# A nanobody against a Sphingomonadales SH3 domain-containing protein

One aspartate stands out in the binding site on this SH3 domain-containing protein from Sphingomonadales. It is the only acidic residue on a surface made largely of valines, leucines, prolines and other small or nonpolar residues. The binder was a 118-residue nanobody. All structures and binding effects described here were computed, and none was measured.

Target sequence: MRLADRVFAPHYAAPVLMVVSRATALRAARESDSDVRTGLVPGDVFEVFELAGGNAWGKAPGCGLVGYLDETALVRASS

Starting nanobody: QVQLVESGGGLVQAGGSLRLSCVVSGSISDYSLIGWYRQAPGKQRELVAAILSGGRIVYVDSVKGRFTISKDNAKKTVYLQMNSLKPEDTADYFCNLRDDDYKTNQVWGQGTQVTVSS

Co-folded model of the target and the binder:
């Protein structure tokens, strides 16, 4: 898992490719009761920038939205 | 236009093995994600395993080390080898193809039932 360096402009941040394993909400903020931007379904790809506090922060390339979702709804692709 | 047919399900005792097959009427090399999903009675459909574009493979934690997904492009077939089966693996199993990593244009099969008895 890669993390961006916050001291300078990020040197690089390669997102971790993950897949939604069960239906979950892509939310606007870290709080579990924050506004839902869209629903994601099993098989949807999610590009994770950060895992923290039980959330994954990232981008759903299928719909182009960025947001937070429950990290337990994701599985990491193996190489 | 593309059709999927799953087979290989059945009744098996815990600890046993099954091999599921998904025969596709068209080429499987055109799809960005090829996957197996399952749905137990009263539960949501969940991912089991998938092959992504570029050949990367995904397994949910509950099946890692027990299940193996593979494909044979020449036979237009996707497989799920299921070993060390447990009663909690009991479900309808579905094959799914997705046209684009970022779109939900997809094709489902009719499913094949797997029942694992204790």
């Amino acid at each position: 898992m890669r993390l961006a360096d916050r001291v300078f402009a990020p040197h690089y941040a390669a997102p971790v490719l993950m897949v939604v394993s069960r239906a979950t909400a892509l939310r606007a903020a870290r709080e579990s009761d924050s506004d839902v931007r869209t629903g994601l379904v099993p098989g949807d790809v999610f590009e994770v920038f950060e895992l923290a506090g039980g959330n994954a922060w990232g981008k759903a390339p299928g719909c182009g939205l960025v947001g937070y979702l429950d990290e337990t709804a994701l599985v990491r692709a193996s190489s | 236009q593309v059709q999927l047919v799953e087979s290989g399900g059945g009744l098996v005792q815990a600890g046993g093995s099954l091999r599921l097959s998904c025969v596709v009427s068209g080429s499987i090399s055109d799809y960005s994600l090829i996957g197996w999903y399952r749905q137990a009675p009263g539960k949501q459909r969940e991912l089991v395993a998938a092959i992504l574009s570029g050949g990367r493979i995904v397994y949910v934690d509950s099946v890692k080390g027990r299940f193996t997904i593979s494909k044979d492009n020449a036979k237009k077939t996707v497989y799920l080898q299921m070993n060390s089966l447990k009663p909690e693996d009991t479900a309808d199993y579905f094959c799914n193809l997705r046209d684009d990593d970022y779109k939900t244009n997809q094709v489902w099969g009719q499913g094949t039932q797997v029942t694992v008895s204790s």

Numbering runs sequentially along each chain, not by an antibody scheme. Initially, the nanobody's framework residues Tyr37, Leu47 and Val60 lay against the target's Pro42 and Gly43, Val19 and Ser21, and Val75, respectively. CDR2 reached the target's C-terminal tail, and Arg98 in CDR3 formed a salt bridge with that aspartate, Asp44. Each trial was built on and compared with the parent, the best design up to that point.

## CDR2 and the target's tail

Trial 1 put tyrosine in place of Leu52 and asparagine in place of Ile57, both in CDR2, and was predicted to destabilize the complex severely. Leu52 had rested on the target's Leu17 and Val19, while the backbone of Ile57 hydrogen-bonded to the target's Ser78. The variant had no reliable pose. A bulky phenol may have suited that aliphatic patch poorly, but either mutation could have been responsible.

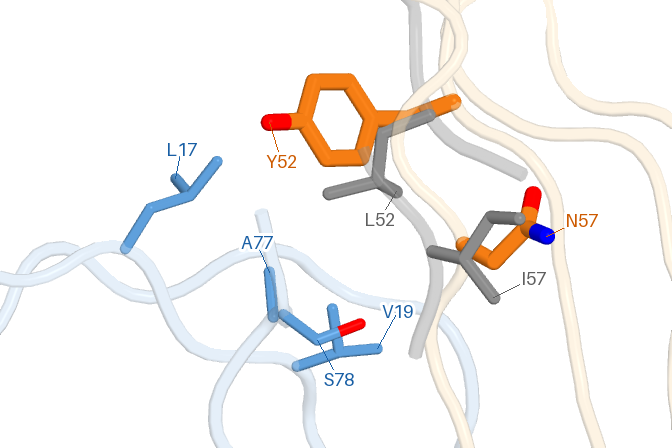
Tyr52 and Asn57 laid onto the parent's pose near the target's Leu17, Val19, Ala77 and Ser78, with old side chains gray, new ones orange and target residues blue. Only one of the repeated predictions is pictured each time, with dashes for its possible hydrogen bonds; the description keeps to bonds found in a majority of the models.

With leucine in place of Ile57 and arginine in place of Lys103, trial 2 was predicted to stabilize the complex, and it became the parent. Leu57 kept the same backbone bonds to the target's Ser78. In CDR3, Lys103 had only grazed the target's Gly62, whereas Arg103 lay against Val41 and formed another salt bridge with Asp44. That new charge pair seemed the likelier source of the gain, although the mutations came together. The binder's Tyr102 lost contact with the target's Pro61.

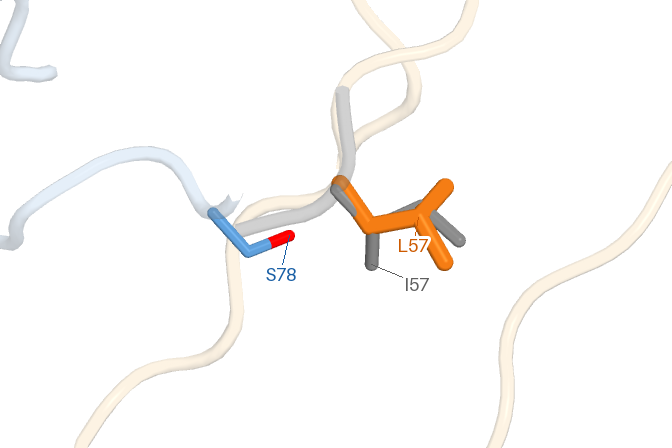
Leucine in place of Ile57, beside the target's Ser78.

## The surface around the target's Asp44 and Val45

Phenylalanine in place of Ser32, in CDR1, left predicted stability about the same in trial 3 and was not kept. The serine had no consistent partner, while the ring reached the target's Val45. The binder's Arg98 and Tyr102 also gained packing on Asp44 and Pro61, respectively. Extra contact alone was evidently not enough.

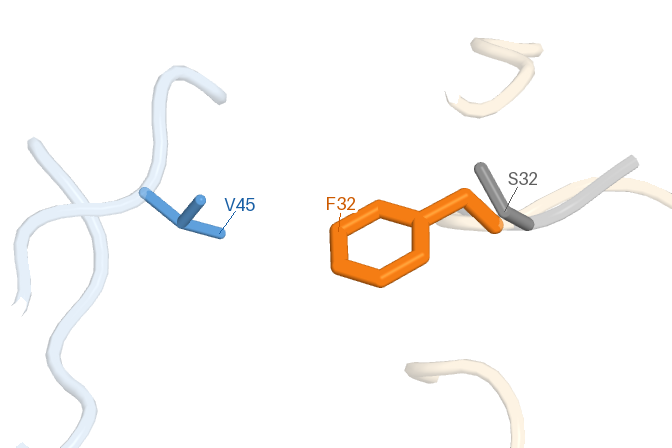
Phenylalanine in place of Ser32, with the target's Val45.

Trial 4 combined tyrosine in place of Leu57 with aspartate in place of Arg98, a pair predicted to destabilize the complex greatly. Tyr57 retained the backbone-to-backbone bond with the target's Ser78 but lost the other hydrogen bond to it. Arg98 had bonded to the backbone of the target's Pro42, lain against Gly43 and paired with Asp44. Asp98 did none of this and brought a negative charge close to Asp44, so trading attraction for repulsion was the likeliest cause.

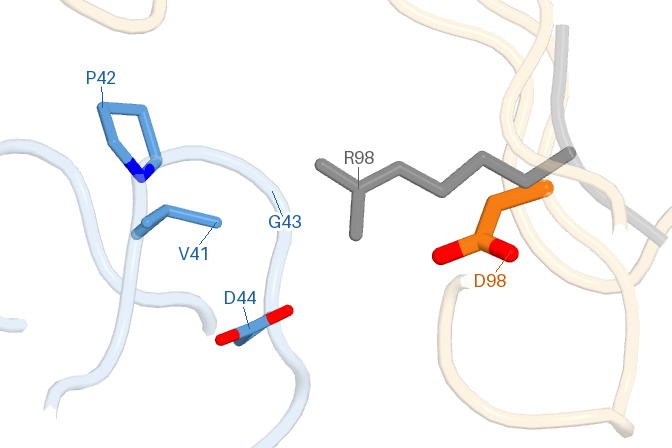
Aspartate in place of Arg98, with the target's Val41, Pro42, Gly43 and Asp44.

Histidine in place of Asp101 and methionine in place of Arg103, tried together in trial 5, were predicted to destabilize the complex. His101 lost the aspartate's faint contact with the target's Gly62. Met103 settled against the target's Val45 and Gly62, giving up Val41 and the salt bridge to Asp44. Nonpolar packing apparently did not repay the lost charge pair, though the histidine may have contributed.

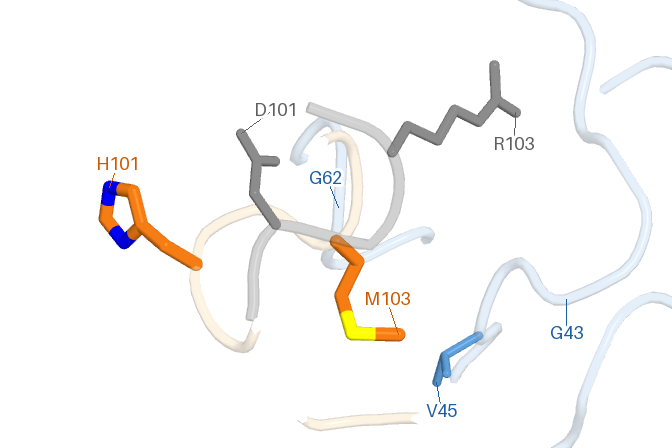
Met103 and His101 near the target's Gly43, Val45 and Gly62, with the old binder laid onto the new pose.

In trial 6, phenylalanine in place of Leu52 and histidine in place of Arg98 were predicted to destabilize the complex sharply. Phe52 extended the leucine's contact with the target's Val19 to Val45 and Ala77, and the binder's Arg103 gained contact with Gly62. His98, however, only skimmed the target's Gly43 and Asp44. Shorter than arginine and mostly neutral, it made neither the salt bridge nor the bond to Pro42, which probably outweighed the added packing.

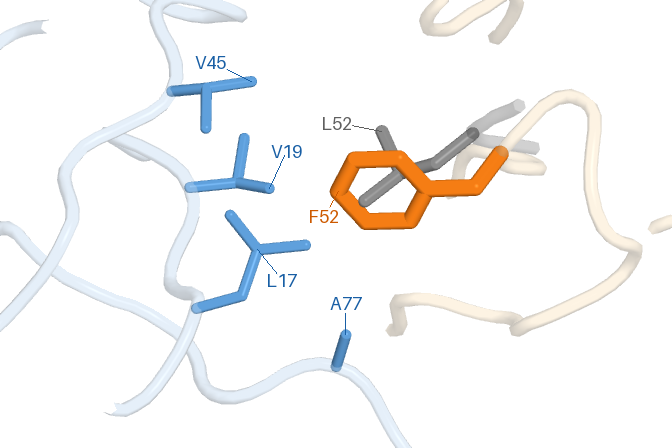
Phenylalanine in place of Leu52, among the target's Leu17, Val19, Val45 and Ala77.

## The target's Val75 and Ala77, and the neighbouring loops

Trial 7 introduced glycine in place of Tyr59 and proline in place of Asp101, and was predicted to destabilize the complex badly. The old residues had only brushed the target's Val75 and Gly62, respectively, so their contacts did not explain the lack of a dependable pose. Glycine loosens a backbone and proline constrains it, and either could have altered the nanobody's shape.

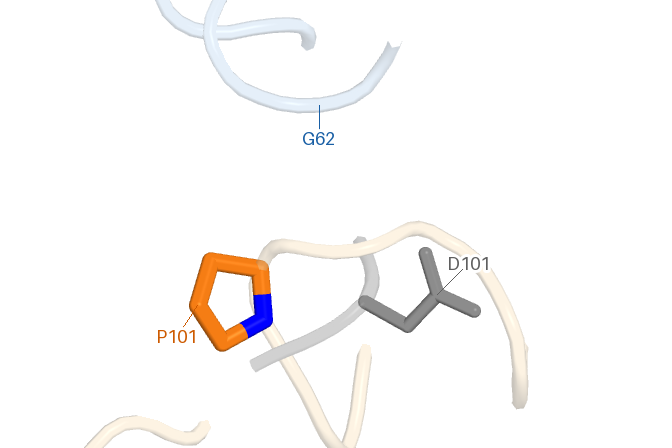
Proline in place of Asp101, laid onto the parent's pose near the target's Gly62.

Alanine in place of Val58, the sole mutation of trial 8, was predicted to stabilize the complex and was carried forward. This CDR2 valine had touched the target's Val19, Val75 and Ala77, while alanine touched only Ala77. The contacts alone did not explain the gain. One possibility is that the branched valine was crowded and a methyl group let the surfaces settle more comfortably.

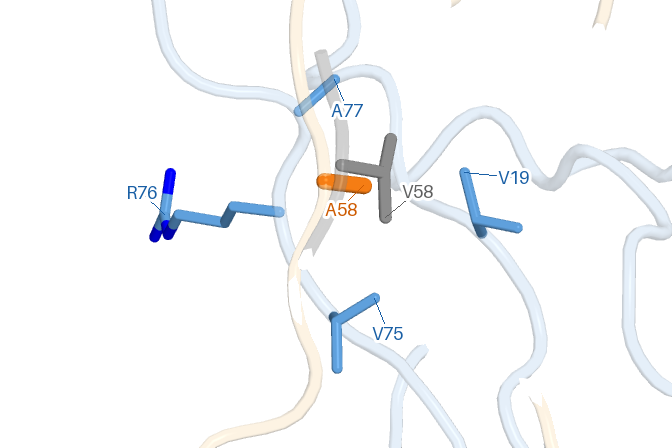
Alanine in place of Val58, facing the target's Val19, Val75, Arg76 and Ala77.

For trial 9, with valine in place of Leu33 and proline in place of Arg98, the prediction was a large destabilization. In CDR1, Val33 packed against the target's Val45, which the leucine had scarcely reached. Pro98 lost all of the arginine's contacts with the target's Pro42, Gly43 and Asp44. Proline has neither charge nor a hydrogen-bond donor, so position 98 was again the main suspect.

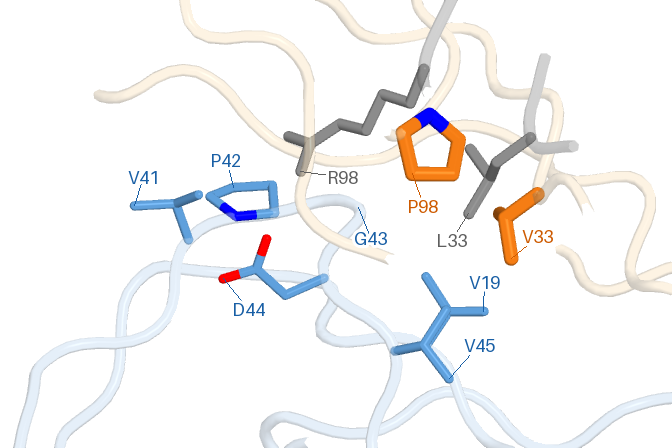
Pro98 and Val33, with the target's Val19, Val41, Pro42, Gly43, Asp44 and Val45.

Trial 10, proline in place of Arg56, was predicted neither to stabilize nor to destabilize the complex appreciably, and the arginine stayed. Both residues leaned on the target's Ala77, suggesting that this CDR2 position supplied simple nonpolar contact and did not need its charge.

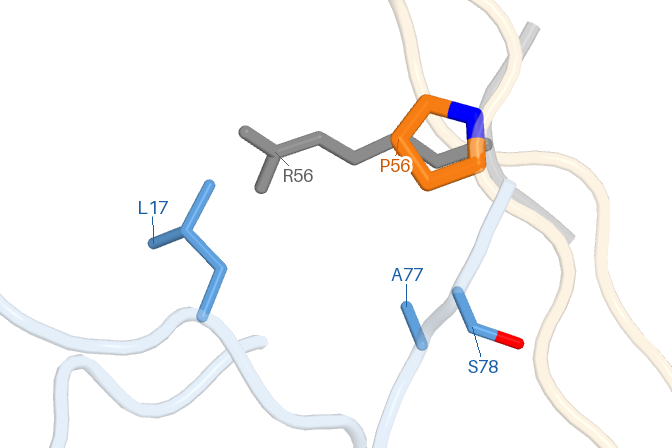
Proline in place of Arg56, near the target's Leu17, Ala77 and Ser78.

Tyrosine in place of Arg56 and lysine in place of Ala58 made up trial 11, which was predicted to destabilize the complex heavily. Both original residues had rested on the target's Ala77, and no trustworthy pose emerged without them. A long, charged lysine plausibly fitted poorly where alanine had outdone valine, but the tyrosine was never tested separately.

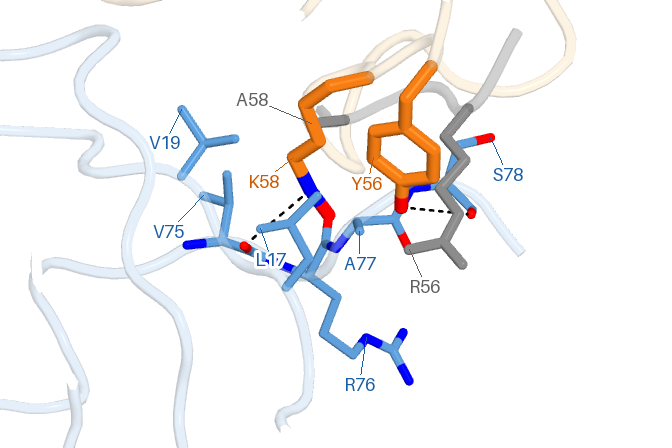
Lys58 and Tyr56, with the target's Leu17, Val19, Val75, Arg76, Ala77 and Ser78.

## The tail at Ser78 and the loop at Gly62

Trial 12 set proline in place of Leu57 and isoleucine in place of Tyr102, and was predicted to destabilize the complex markedly. Pro57 kept the backbone bond to the target's Ser78 and added another, while Ile102 lost the tyrosine's contact with Gly62. The binder's Arg98 lost its bond to Pro42, though its Leu52 and Asp100 gained contacts with Ala77 and Val45, respectively. These mixed changes did not account for so large a loss.

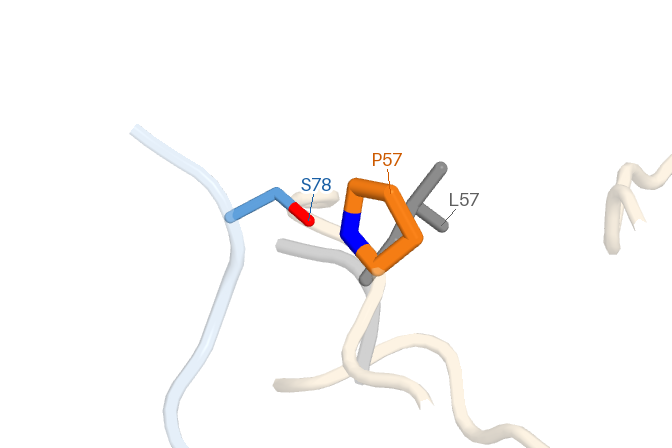
Proline in place of Leu57, next to the target's Ser78.

Isoleucine in place of Leu57 restored the starting residue in trial 13, with essentially no change in predicted stability, so leucine remained. Both bonded to the target's Ser78 through the backbone, and the binder's Leu52 picked up Ala77. This indifference supported the inference that Arg103 had driven the gain in trial 2.

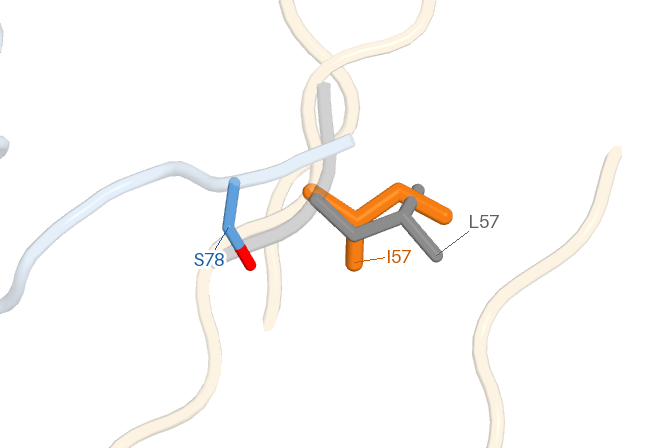
Isoleucine in place of Leu57, alongside the target's Ser78.

In trial 14, phenylalanine in place of Tyr59 was predicted to leave the complex about as stable as before and was not adopted. Either ring made only glancing contact with the target's Val75, so the hydroxyl appeared dispensable.

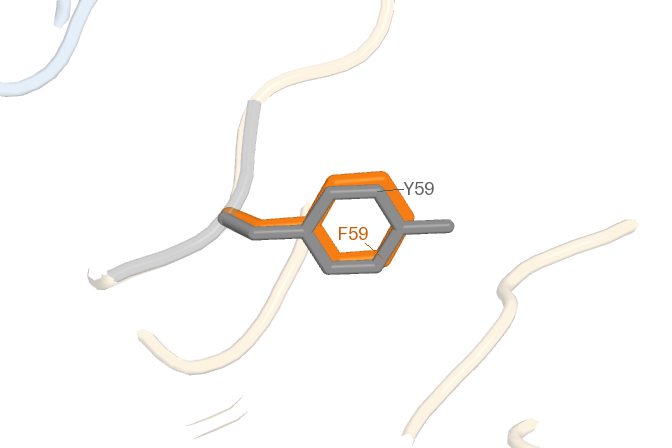
Phenylalanine in place of Tyr59, with no target residue near enough to be drawn.

Proline in place of Ala58 together with glutamate in place of Arg98 was predicted to destabilize the complex profoundly in trial 15. No convincing pose remained to compare with the alanine's contact on the target's Ala77 or the arginine's hold on Pro42, Gly43 and Asp44. Glutamate would be expected to repel Asp44, and proline could have distorted CDR2.

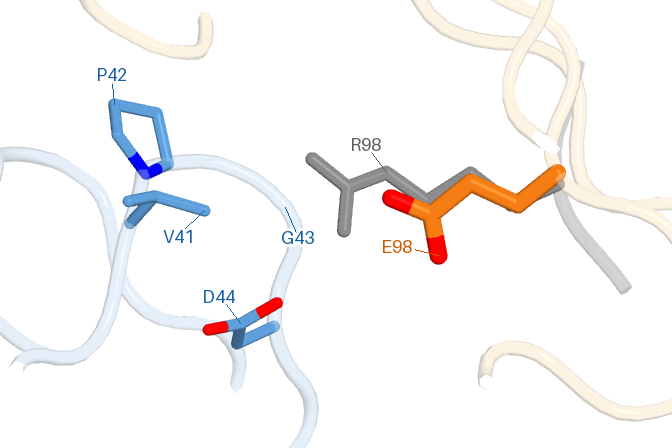
Glutamate in place of Arg98, laid onto the parent's pose by the target's Val41, Pro42, Gly43 and Asp44.

Trial 16 tested glutamine in place of Ala58, which was predicted to destabilize the complex drastically. Alanine had sat against the target's Ala77, and the glutamine variant had no credible pose. This isolated position 58 and suggested too little room for a long polar side chain, consistent with the valine, lysine and proline results.

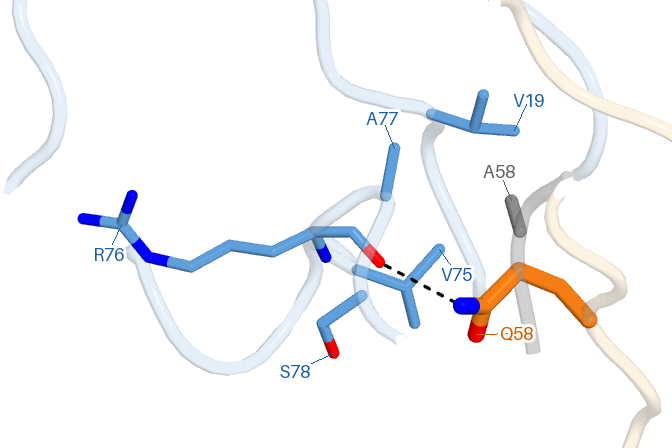
Glutamine in place of Ala58, with the target's Val19, Val75, Arg76, Ala77 and Ser78.

With isoleucine in place of Asp100 and aspartate in place of Tyr102, trial 17 was predicted to stabilize the complex, and both were kept. Asp100 had lacked a steady partner, whereas Ile100 packed against the target's Val45 and Pro61 and made a backbone-to-backbone hydrogen bond with Gly62. Asp102 only grazed Gly62, where the tyrosine had rested. The binder's Leu52 gained Ala77 and its Arg103 gained Gly62, while Arg98 lost the bond to Pro42. Covering a nonpolar patch with isoleucine was a plausible cause, but no variant separated the two mutations.

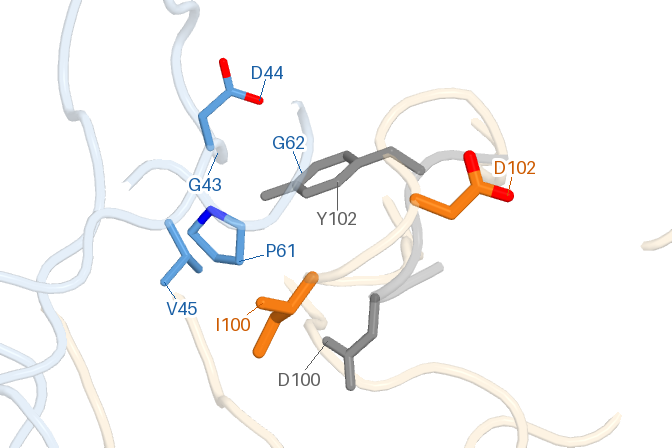
Asp102 and Ile100, with the target's Gly43, Asp44, Val45, Pro61 and Gly62.

## What this target wants

The design from trial 17 was the best overall. It differed from the start at Leu57, Ala58, Ile100, Asp102 and Arg103, and was predicted to form a far more stable complex, with a confidently modelled interface.

Final nanobody: QVQLVESGGGLVQAGGSLRLSCVVSGSISDYSLIGWYRQAPGKQRELVAAILSGGRLAYVDSVKGRFTISKDNAKKTVYLQMNSLKPEDTADYFCNLRDIDDRTNQVWGQGTQVTVSS

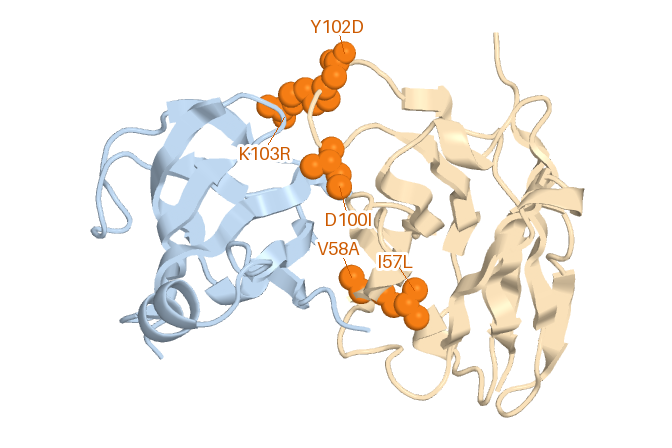
The final complex, with the target pale blue, the binder pale orange and side chains that differ from the start as orange spheres.

The predictions favored arginines at binder positions 98 and 103, both paired with the target's Asp44. Every variant lacking Arg98 fared far worse, although each carried a second mutation. Nearby, they favored the design with a nonpolar isoleucine at 100, covering the target's Val45 and Pro61.

In CDR2, they favored a small alanine at 58, and leucine or isoleucine at 57, whose backbone bonded to the target's Ser78. Leu52 covered the target's Leu17, Val19 and Ala77, and aromatic replacements appeared only in losing pairs. The framework's Tyr37, Leu47 and Val60 held their contacts but were never varied.

The predictions argued against acidic or uncharged residues at 98, against giving up the charge at 103 and against long polar side chains at 58. Added packing without a good chemical fit was no guarantee of a more stable modelled complex.